# Fitting a helical minibinder to a Flavobacteriales response regulator

The site on this Flavobacteriales response regulator posed a mixed chemical problem. Its helices and loops presented aliphatic and aromatic side chains alongside acidic, basic and amide groups, so a binder had to cover an oily surface while accommodating polar neighbours. All structures and outcomes here were computed, and every change in binding is a prediction rather than a measurement.

Target sequence: MEPIIAILISDEEETTQLLKSFAEDNLMIINMVGTESDVDKSMTLINSHKPQLVFIDISKRNESLIDLINELDFNRPKVIFISSDQSYAVKAFRLNVIDFLLKPLNFNDVLISVYKAIKRIEMEDCFQEKRVNDINILSSKHHNNGYMAVSSIDKIELINMDHIIYCKAEGKYTEFFLDKEKKILSSKNLGEYSTILDPNYFFRIHHSYVINIRQIINISKKDGYTCKLTNGVILPIAKRRQEEFTKFIKL

Starting 68-residue binder: MSRLTRRLRRRLDRLLRQYRRQSRRSSDPERAERIISTIRGAAEDARDDPELLQFLIRLIQMLIRANS

Predicted structure:
Amino acid sequence: MEPIIAILISDEEETTQLLKSFAEDNLMIINMVGTESDVDKSMTLINSHKPQLVFIDISKRNESLIDLINELDFNRPKVIFISSDQSYAVKAFRLNVIDFLLKPLNFNDVLISVYKAIKRIEMEDCFQEKRVNDINILSSKHHNNGYMAVSSIDKIELINMDHIIYCKAEGKYTEFFLDKEKKILSSKNLGEYSTILDPNYFFRIHHSYVINIRQIINISKKDGYTCKLTNGVILPIAKRRQEEFTKFIKL
Amino acid sequence: MSRLTRRLRRRLDRLLRQYRRQSRRSSDPERAERIISTIRGAAEDARDDPELLQFLIRLIQMLIRANS
């Protein structure tokens, strides 16, 4: 379990120091990457860090912030309200925020609210993963069907495999490089996609790379075995893969 | 209180005692005591909530591993 990325919006120093202290004690579950008080600076911080959780110490000055967050198309964070005014609890319920914390705060209540946020994030990731798998199973039943589903943090993208130039391992993630300079970062590792990608056209040339052979411009043997792709990228073919690759492309 | 909840509470208590023992030699034993107090407080508020208790167990297990 990796710590969730969080931001705090508050103009009260006591609240800010309490939540910073909580985060310092709980680095295994939460990473507080910034604090702000101004609405415009808060949105800049959110768009910059793309947090999974935002604590909002709600006041009349920042009520508009929740509407701005709800209008985000993707990377929409979960929200926890903090207030000394209990009447905001009704607004929190109507807005489906994760939790409402009444001041004075204590670490127990903060821990429970963070648990609720983590649980919701984990449930949504599981549901999205199931939807992606269902779409990909349906897609694979159609011979020559070139579409696949790719899941990111907050959405599912349906992409045409013919437009994939290559895939790159990026830690636990997979980066898809498409035509027209489009890139998609997936929450799944490269090995998970090997069962989905059409094996007639996709070949793993390297532990970090899977290529679409329909996107190869040329293969060079001059400095080892490399391939040049339609986007101009040159990728190495691992020595252990070279014989299989030659056979795969019928050279 | 269900049997599952009682068993999870006993397991959590054992892990918290283990973490306290490991933390006596740490660079910040006061932080460790705050963490223990926070987890115990959350567990008391959990009543019969096995999912929250399982989360707290997972959290303290991560803390124990980080100390080793």

Each variant was built on, and compared with, the best design so far, called the template. Target residues are labelled as such; all others belong to the binder.

## The contact faces of helices 2 and 3

With Thr38→Asn, Asp45→Asn and Phe55→Ile, the modelled interface deteriorated sharply. Thr38 had rested against the target's Phe107 and Leu111, and Phe55 against its Ile29, Tyr115 and Ile118. No reliable pose emerged, but a more polar residue at 38 and a smaller one at 55 plausibly covered these hydrophobic groups less well.

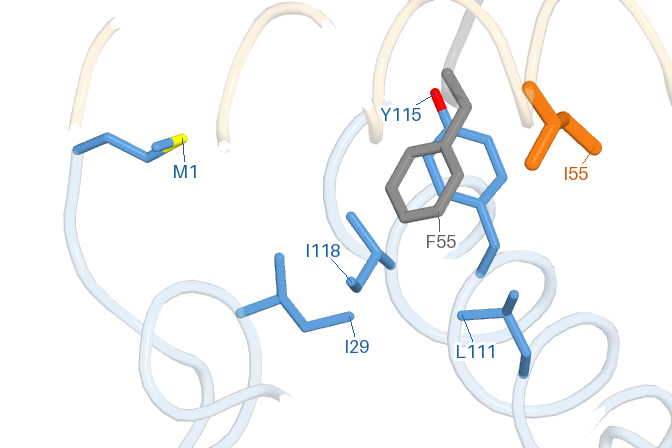
Phe55→Ile near target Ile29, Tyr115 and Ile118, with the old side chain gray, the new one orange and target residues blue. Here and below, any dashes link polar atoms that lie close in one sampled model; the text follows the consensus of the predictions, so the two can differ.

The variant carrying Arg31→Tyr, Gly41→Tyr and Leu56→Glu was predicted to bind far more weakly. Arg31 had formed a salt bridge with target Asp25 and a hydrogen bond to the backbone of target Glu24, while Leu56 touched target Leu111. The new arrangement was uncertain; losing a cation and putting a carboxylate beside leucine were both possible costs.

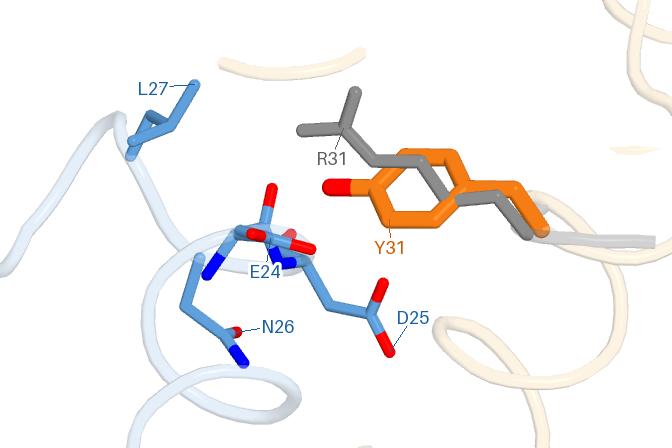
Arg31→Tyr, overlaid on the template's pose, near target Glu24 and Asp25.

Combining Arg31→Tyr, Asp49→Tyr and Glu51→His also made the modelled interface deteriorate greatly. Asp49 had only grazed target Tyr115, but Arg31 and Glu51 had paired with target Asp25 and Lys119, respectively. Removing both charged partners may explain why the binder could not be placed reliably.

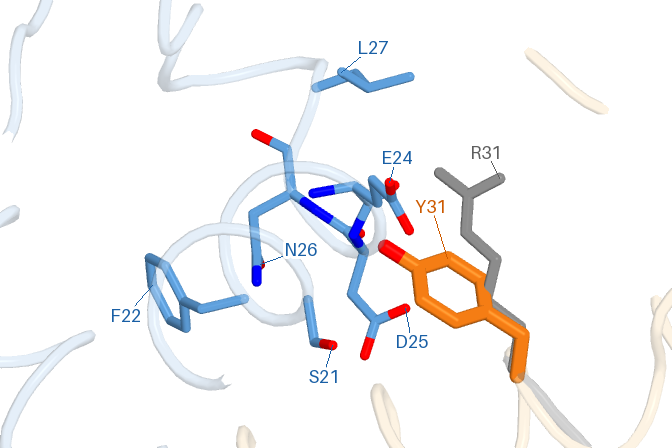
Arg31→Tyr, overlaid on the template's pose, among target Ser21, Glu24, Asp25 and Asn26.

Arg31→Lys with Glu51→Asp left predicted binding about the same. Lys31 kept the hydrogen bond to target Glu24 and still lay against target Asp25, though without the salt bridge, while Asp51 still paired with target Lys119. Preserving both charges apparently sufficed, but neither replacement was carried forward.

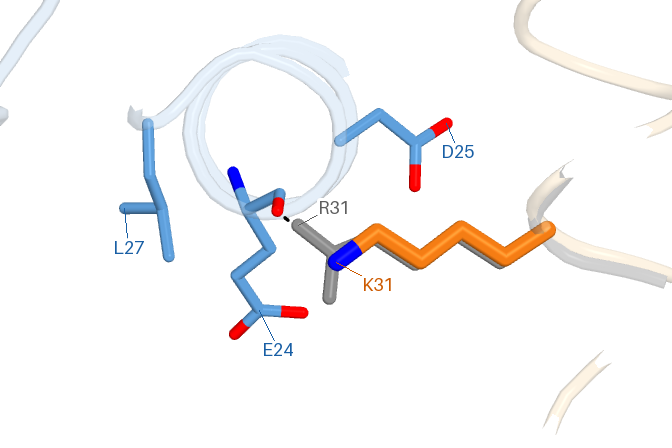
Arg31→Lys beside target Glu24, Asp25 and Leu27.

Much weaker binding was predicted for Leu52→Trp, Phe55→Val and Arg58→Tyr. Leu52 and Phe55 had both contacted target Tyr115, and Arg58 had made a salt bridge with target Glu122. Enlarging one hydrophobic residue, shrinking another and removing a charge may have spoiled the fit, although no dependable pose showed how.

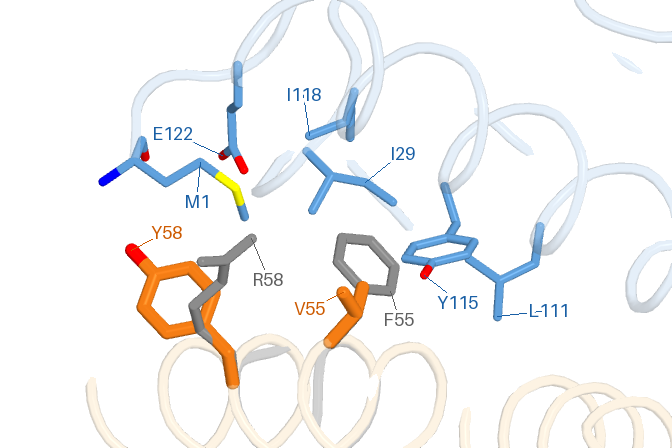
Phe55→Val and Arg58→Tyr, overlaid on the template's pose, near target Ile29, Tyr115 and Glu122.

The modelled interface deteriorated severely after Asp45→Glu, Asp49→Ala and Leu52→Asn. Glutamate preserved the negative charge that had sat near target Asp109, and asparagine put a polar amide where leucine had met target Tyr115. With the pose unresolved, lost hydrophobic contact was only a likely contributor.

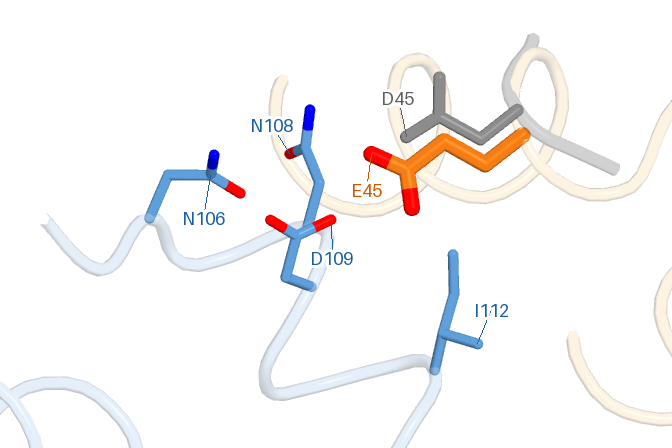
Asp45→Glu, overlaid on the template's pose, near target Asn108, Asp109 and Ile112.

A variant with Arg31→Lys, Leu52→Trp and Ala66→Trp was predicted to bind much more weakly. It had no trustworthy pose, but Lys31 had been tolerated before, which cast suspicion on the tryptophans. Their large rings may not have fitted where Leu52 met target Tyr115 or where Ala66 brushed target Met28.

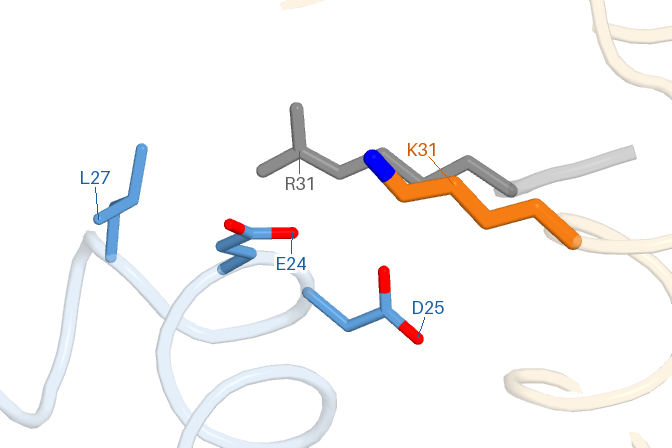
Arg31→Lys with target Glu24, Asp25 and Leu27.

Thr38→Asp and Leu63→Pro caused a large deterioration of the modelled interface. Aspartate brought charge to a position facing target Phe107 and Leu111. Leu63 had scarcely reached target Met28, but proline lacks the backbone hydrogen that helices use and could have distorted helix 3. Either might account for the lack of a settled pose.

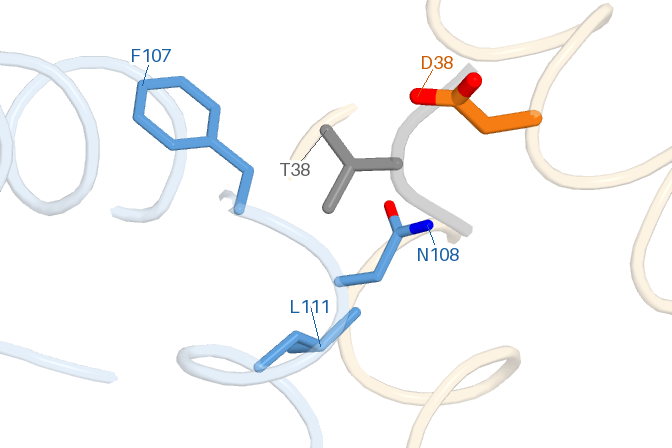
Thr38→Asp, overlaid on the template's pose, near target Phe107, Asn108 and Leu111.

For Arg31→Leu with Glu51→Ala, the prediction was far weaker binding. Neither new side chain could form the earlier salt bridges to target Asp25 and Lys119, and the binder's placement became uncertain. Set against the tolerated lysine and aspartate pair, this suggested that charge mattered at one or both positions.

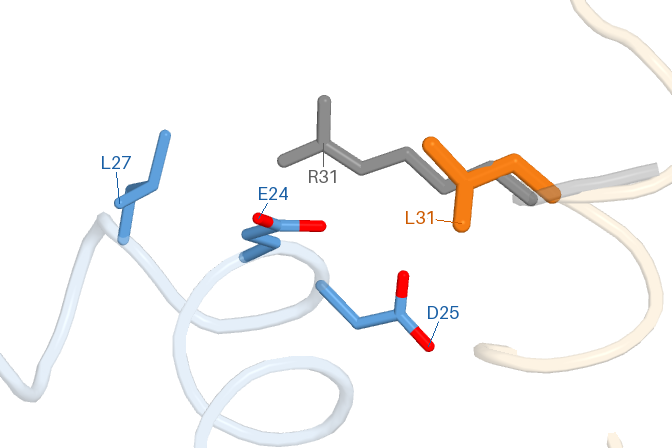
Arg31→Leu, overlaid on the template's pose, near target Glu24 and Asp25.

## The connecting loop and its flanking helices

With Gly41→Leu, Ala46→Met and Leu52→Phe, the modelled interface improved. Leu41 lay against target Asn108, which glycine had hardly reached. Met46 gave the loop a contact with target Ile112, and Phe52 spanned target Ile112 and Tyr115, where leucine had met only the tyrosine.

Nearby, Thr38 and Ala42 gained contact with target Asn108 and Asp45 hydrogen-bonded to it, although Leu56 left target Leu111. Fuller burial of the target's Ile112 probably helped, but no single replacement could be credited. All three entered the template.

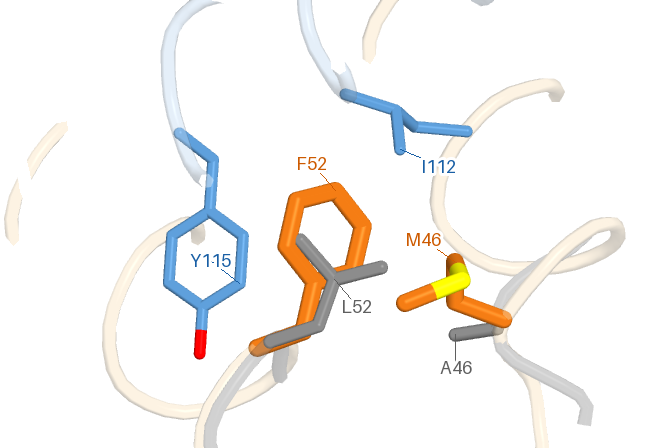
Leu52→Phe and Ala46→Met beside target Ile112 and Tyr115.

On this template, Arg31→Glu with Leu41→Phe was predicted to bind far more weakly. Phe41 still touched target Asn108, whereas Glu31 put a negative charge beside target Asp25 in place of a salt bridge. Repulsion seemed the likelier cause, though the larger ring was not tested alone.

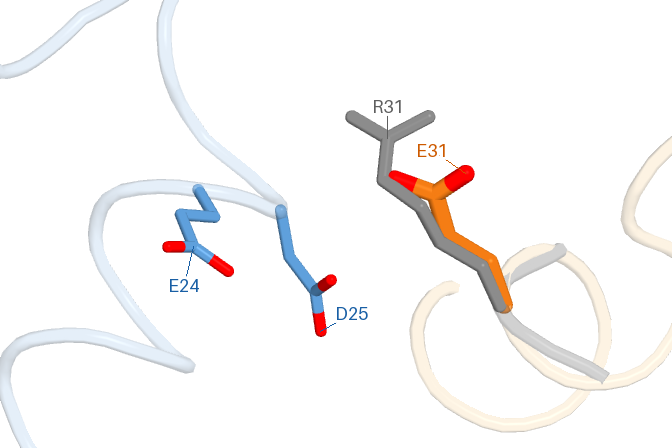
Arg31→Glu beside target Glu24 and Asp25.

The modelled interface deteriorated steeply with Arg34→His and Phe52→Val. Arg34 had paired with target Asp25 and leaned on target Phe107, a double role difficult for the shorter, mostly neutral histidine. Valine was probably too small to span target Ile112 and Tyr115, but no reliable pose was available to check either idea.

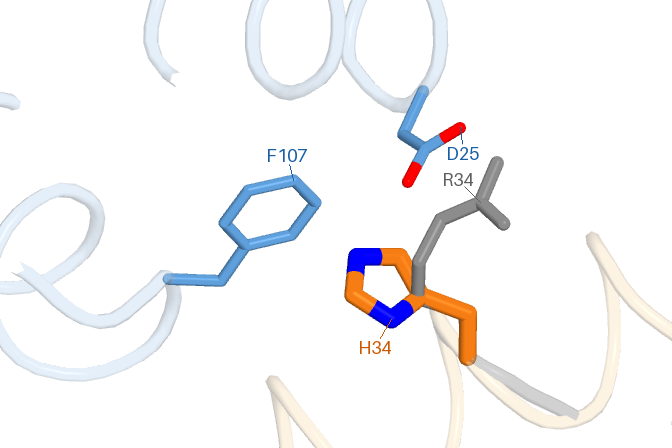
Arg34→His, overlaid on the template's pose, near target Asp25 and Phe107.

Ile35→His, Met46→Phe and Met62→Trp together gave much weaker predicted binding. His35 added a hydrogen bond to the backbone of target Asp25, and Phe46 reached target Tyr115 and Lys116 as well as Ile112. Trp62 kept target Met28 but lost target Met1, while Asp45 and Glu51 no longer nestled against target Ile112 and Lys119. These mixed changes did not clearly explain so large a decline.

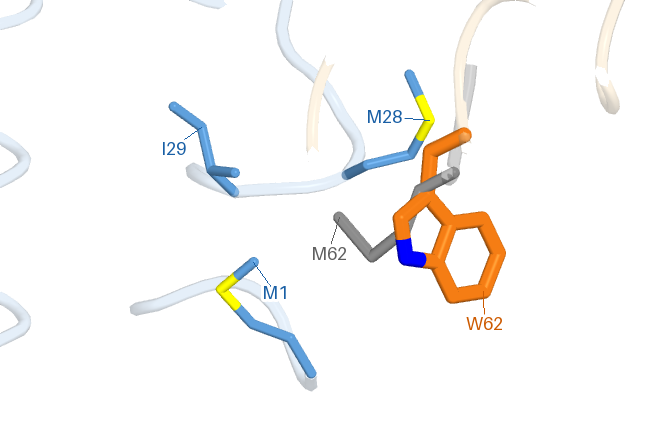
Met62→Trp near target Met1, Met28 and Ile29.

## Around the target's aspartates and its Asn26–Ile29 loop

The variant with Asp45→Lys and Leu63→His was predicted to bind more tightly. Asp45 had hydrogen-bonded to target Asn108 but sat near the like charge of target Asp109. Lys45 exchanged that bond for a salt bridge with the aspartate and kept contact with target Ile112.

His63 hydrogen-bonded to target Asn26 and settled against target Met28, which leucine had only skimmed. Leu56 and Leu59 gained contact with target Leu111, and Leu59 with target Met28, while Arg31 lost its bond to target Glu24. Turning repulsion into attraction and engaging the target's loop could both have contributed. Both replacements joined the template.

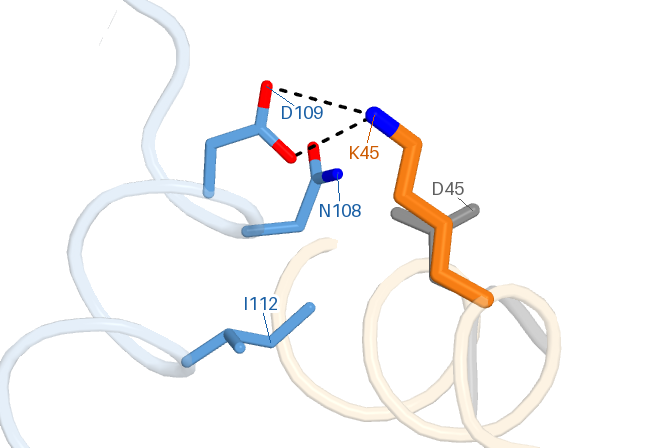
Asp45→Lys beside target Asn108, Asp109 and Ile112.

After Arg31→Tyr, Glu51→Asp and Leu59→Trp, the modelled interface deteriorated greatly. The salt bridges from positions 31 and 51 to target Asp25 and Lys119 disappeared. Trp59 touched target Asn26 instead of target Met28, and His63 lost its hydrogen bond to that asparagine, suggesting that the bulky ring disturbed the fit along the target's loop.

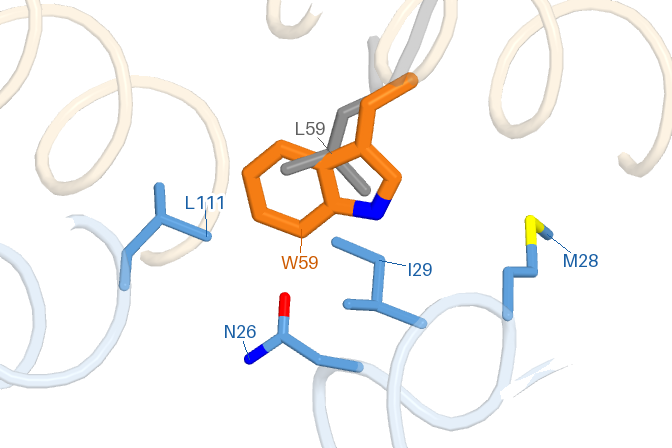
Leu59→Trp among target Asn26, Met28, Ile29 and Leu111.

Far weaker binding was predicted with Arg34→Ile, Ala42→Leu and Glu51→Ile. The isoleucines removed charged partners for target Asp25 and Lys119. Ala42 had fitted against target Asn108 and Ile112, where leucine may have lacked room, although the variant's pose was too uncertain to tell.

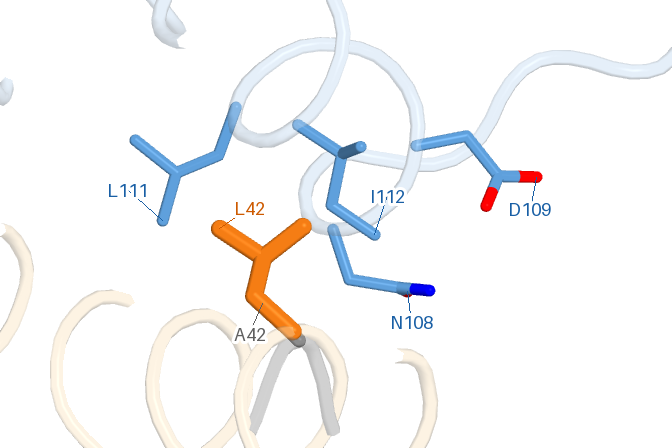
Ala42→Leu, overlaid on the template's pose, near target Asn108 and Ile112.

Arg34→Tyr, Asp49→Ile and Leu59→His made the modelled interface deteriorate sharply. Tyr34 retained target Phe107 but lost the salt bridge to target Asp25, and Ile49 made no lasting contact. His59 hydrogen-bonded to target Asn26 while giving up target Met28 and Leu111. The new bond apparently could not offset the lost charge pairing and hydrophobic contact.

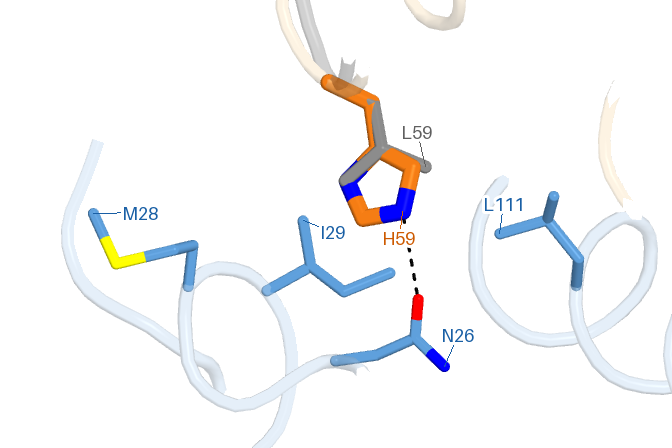
Leu59→His among target Asn26, Met28, Ile29 and Leu111.

Predicted binding was essentially unchanged by Arg31→Lys, Ile35→Val and Glu51→Asp. Lys31 touched target Asp25 without arginine's salt bridge or hydrogen bond, Val35 scarcely reached it, and Asp51 no longer paired with target Lys119. The contacts did not explain this tolerance; perhaps keeping the charges nearby mattered more than exact pairing. The template was retained.

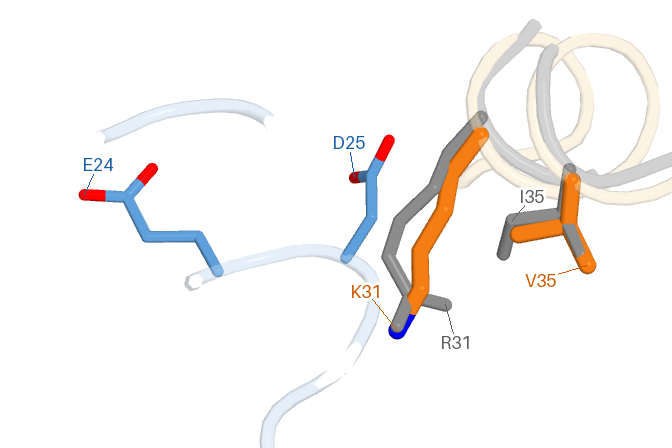
Arg31→Lys and Ile35→Val near target Glu24 and Asp25.

## The interface as a whole

The best design carried Gly41→Leu, Asp45→Lys, Ala46→Met, Leu52→Phe and Leu63→His. It was predicted to bind far more tightly than the starting binder, with a confidently modelled interface.

Final sequence: MSRLTRRLRRRLDRLLRQYRRQSRRSSDPERAERIISTIRLAAEKMRDDPEFLQFLIRLIQMHIRANS

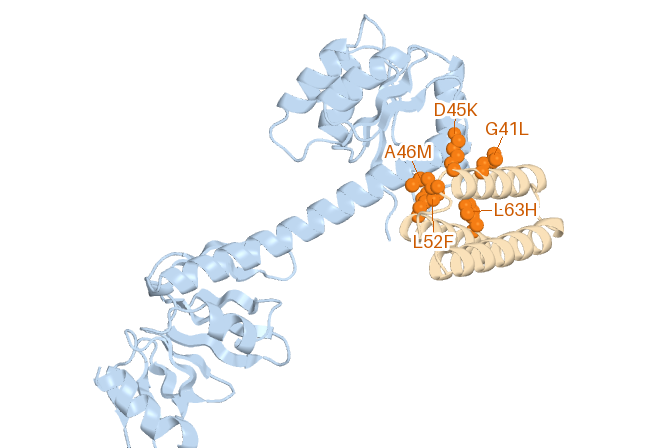
The final complex, with the target pale blue, the binder pale orange and side chains that differ from the start as orange spheres.

The predictions favored a hydrophobic centre, with Met46, Phe52, Phe55, Leu56 and Leu59 covering the target's Ile29, Leu111, Ile112, Tyr115 and Ile118. Small, uncharged Thr38 and Ala42 fitted alongside, Leu41 met target Asn108, and Met62 covered target Met1 and Met28.

Around that centre, they favored complementary polar groups: positive side chains at 31 and 34 for target Asp25, lysine at 45 for target Asp109, an acid at 51 near target Lys119, and histidine at 63 for target Asn26.

Because replacements came in groups, the features to avoid remained inferences: acids facing the target's aspartates, loss of the flanking charges, polar or smaller residues in the hydrophobic centre, tryptophan at 52, 59 or 62, and proline within helix 3.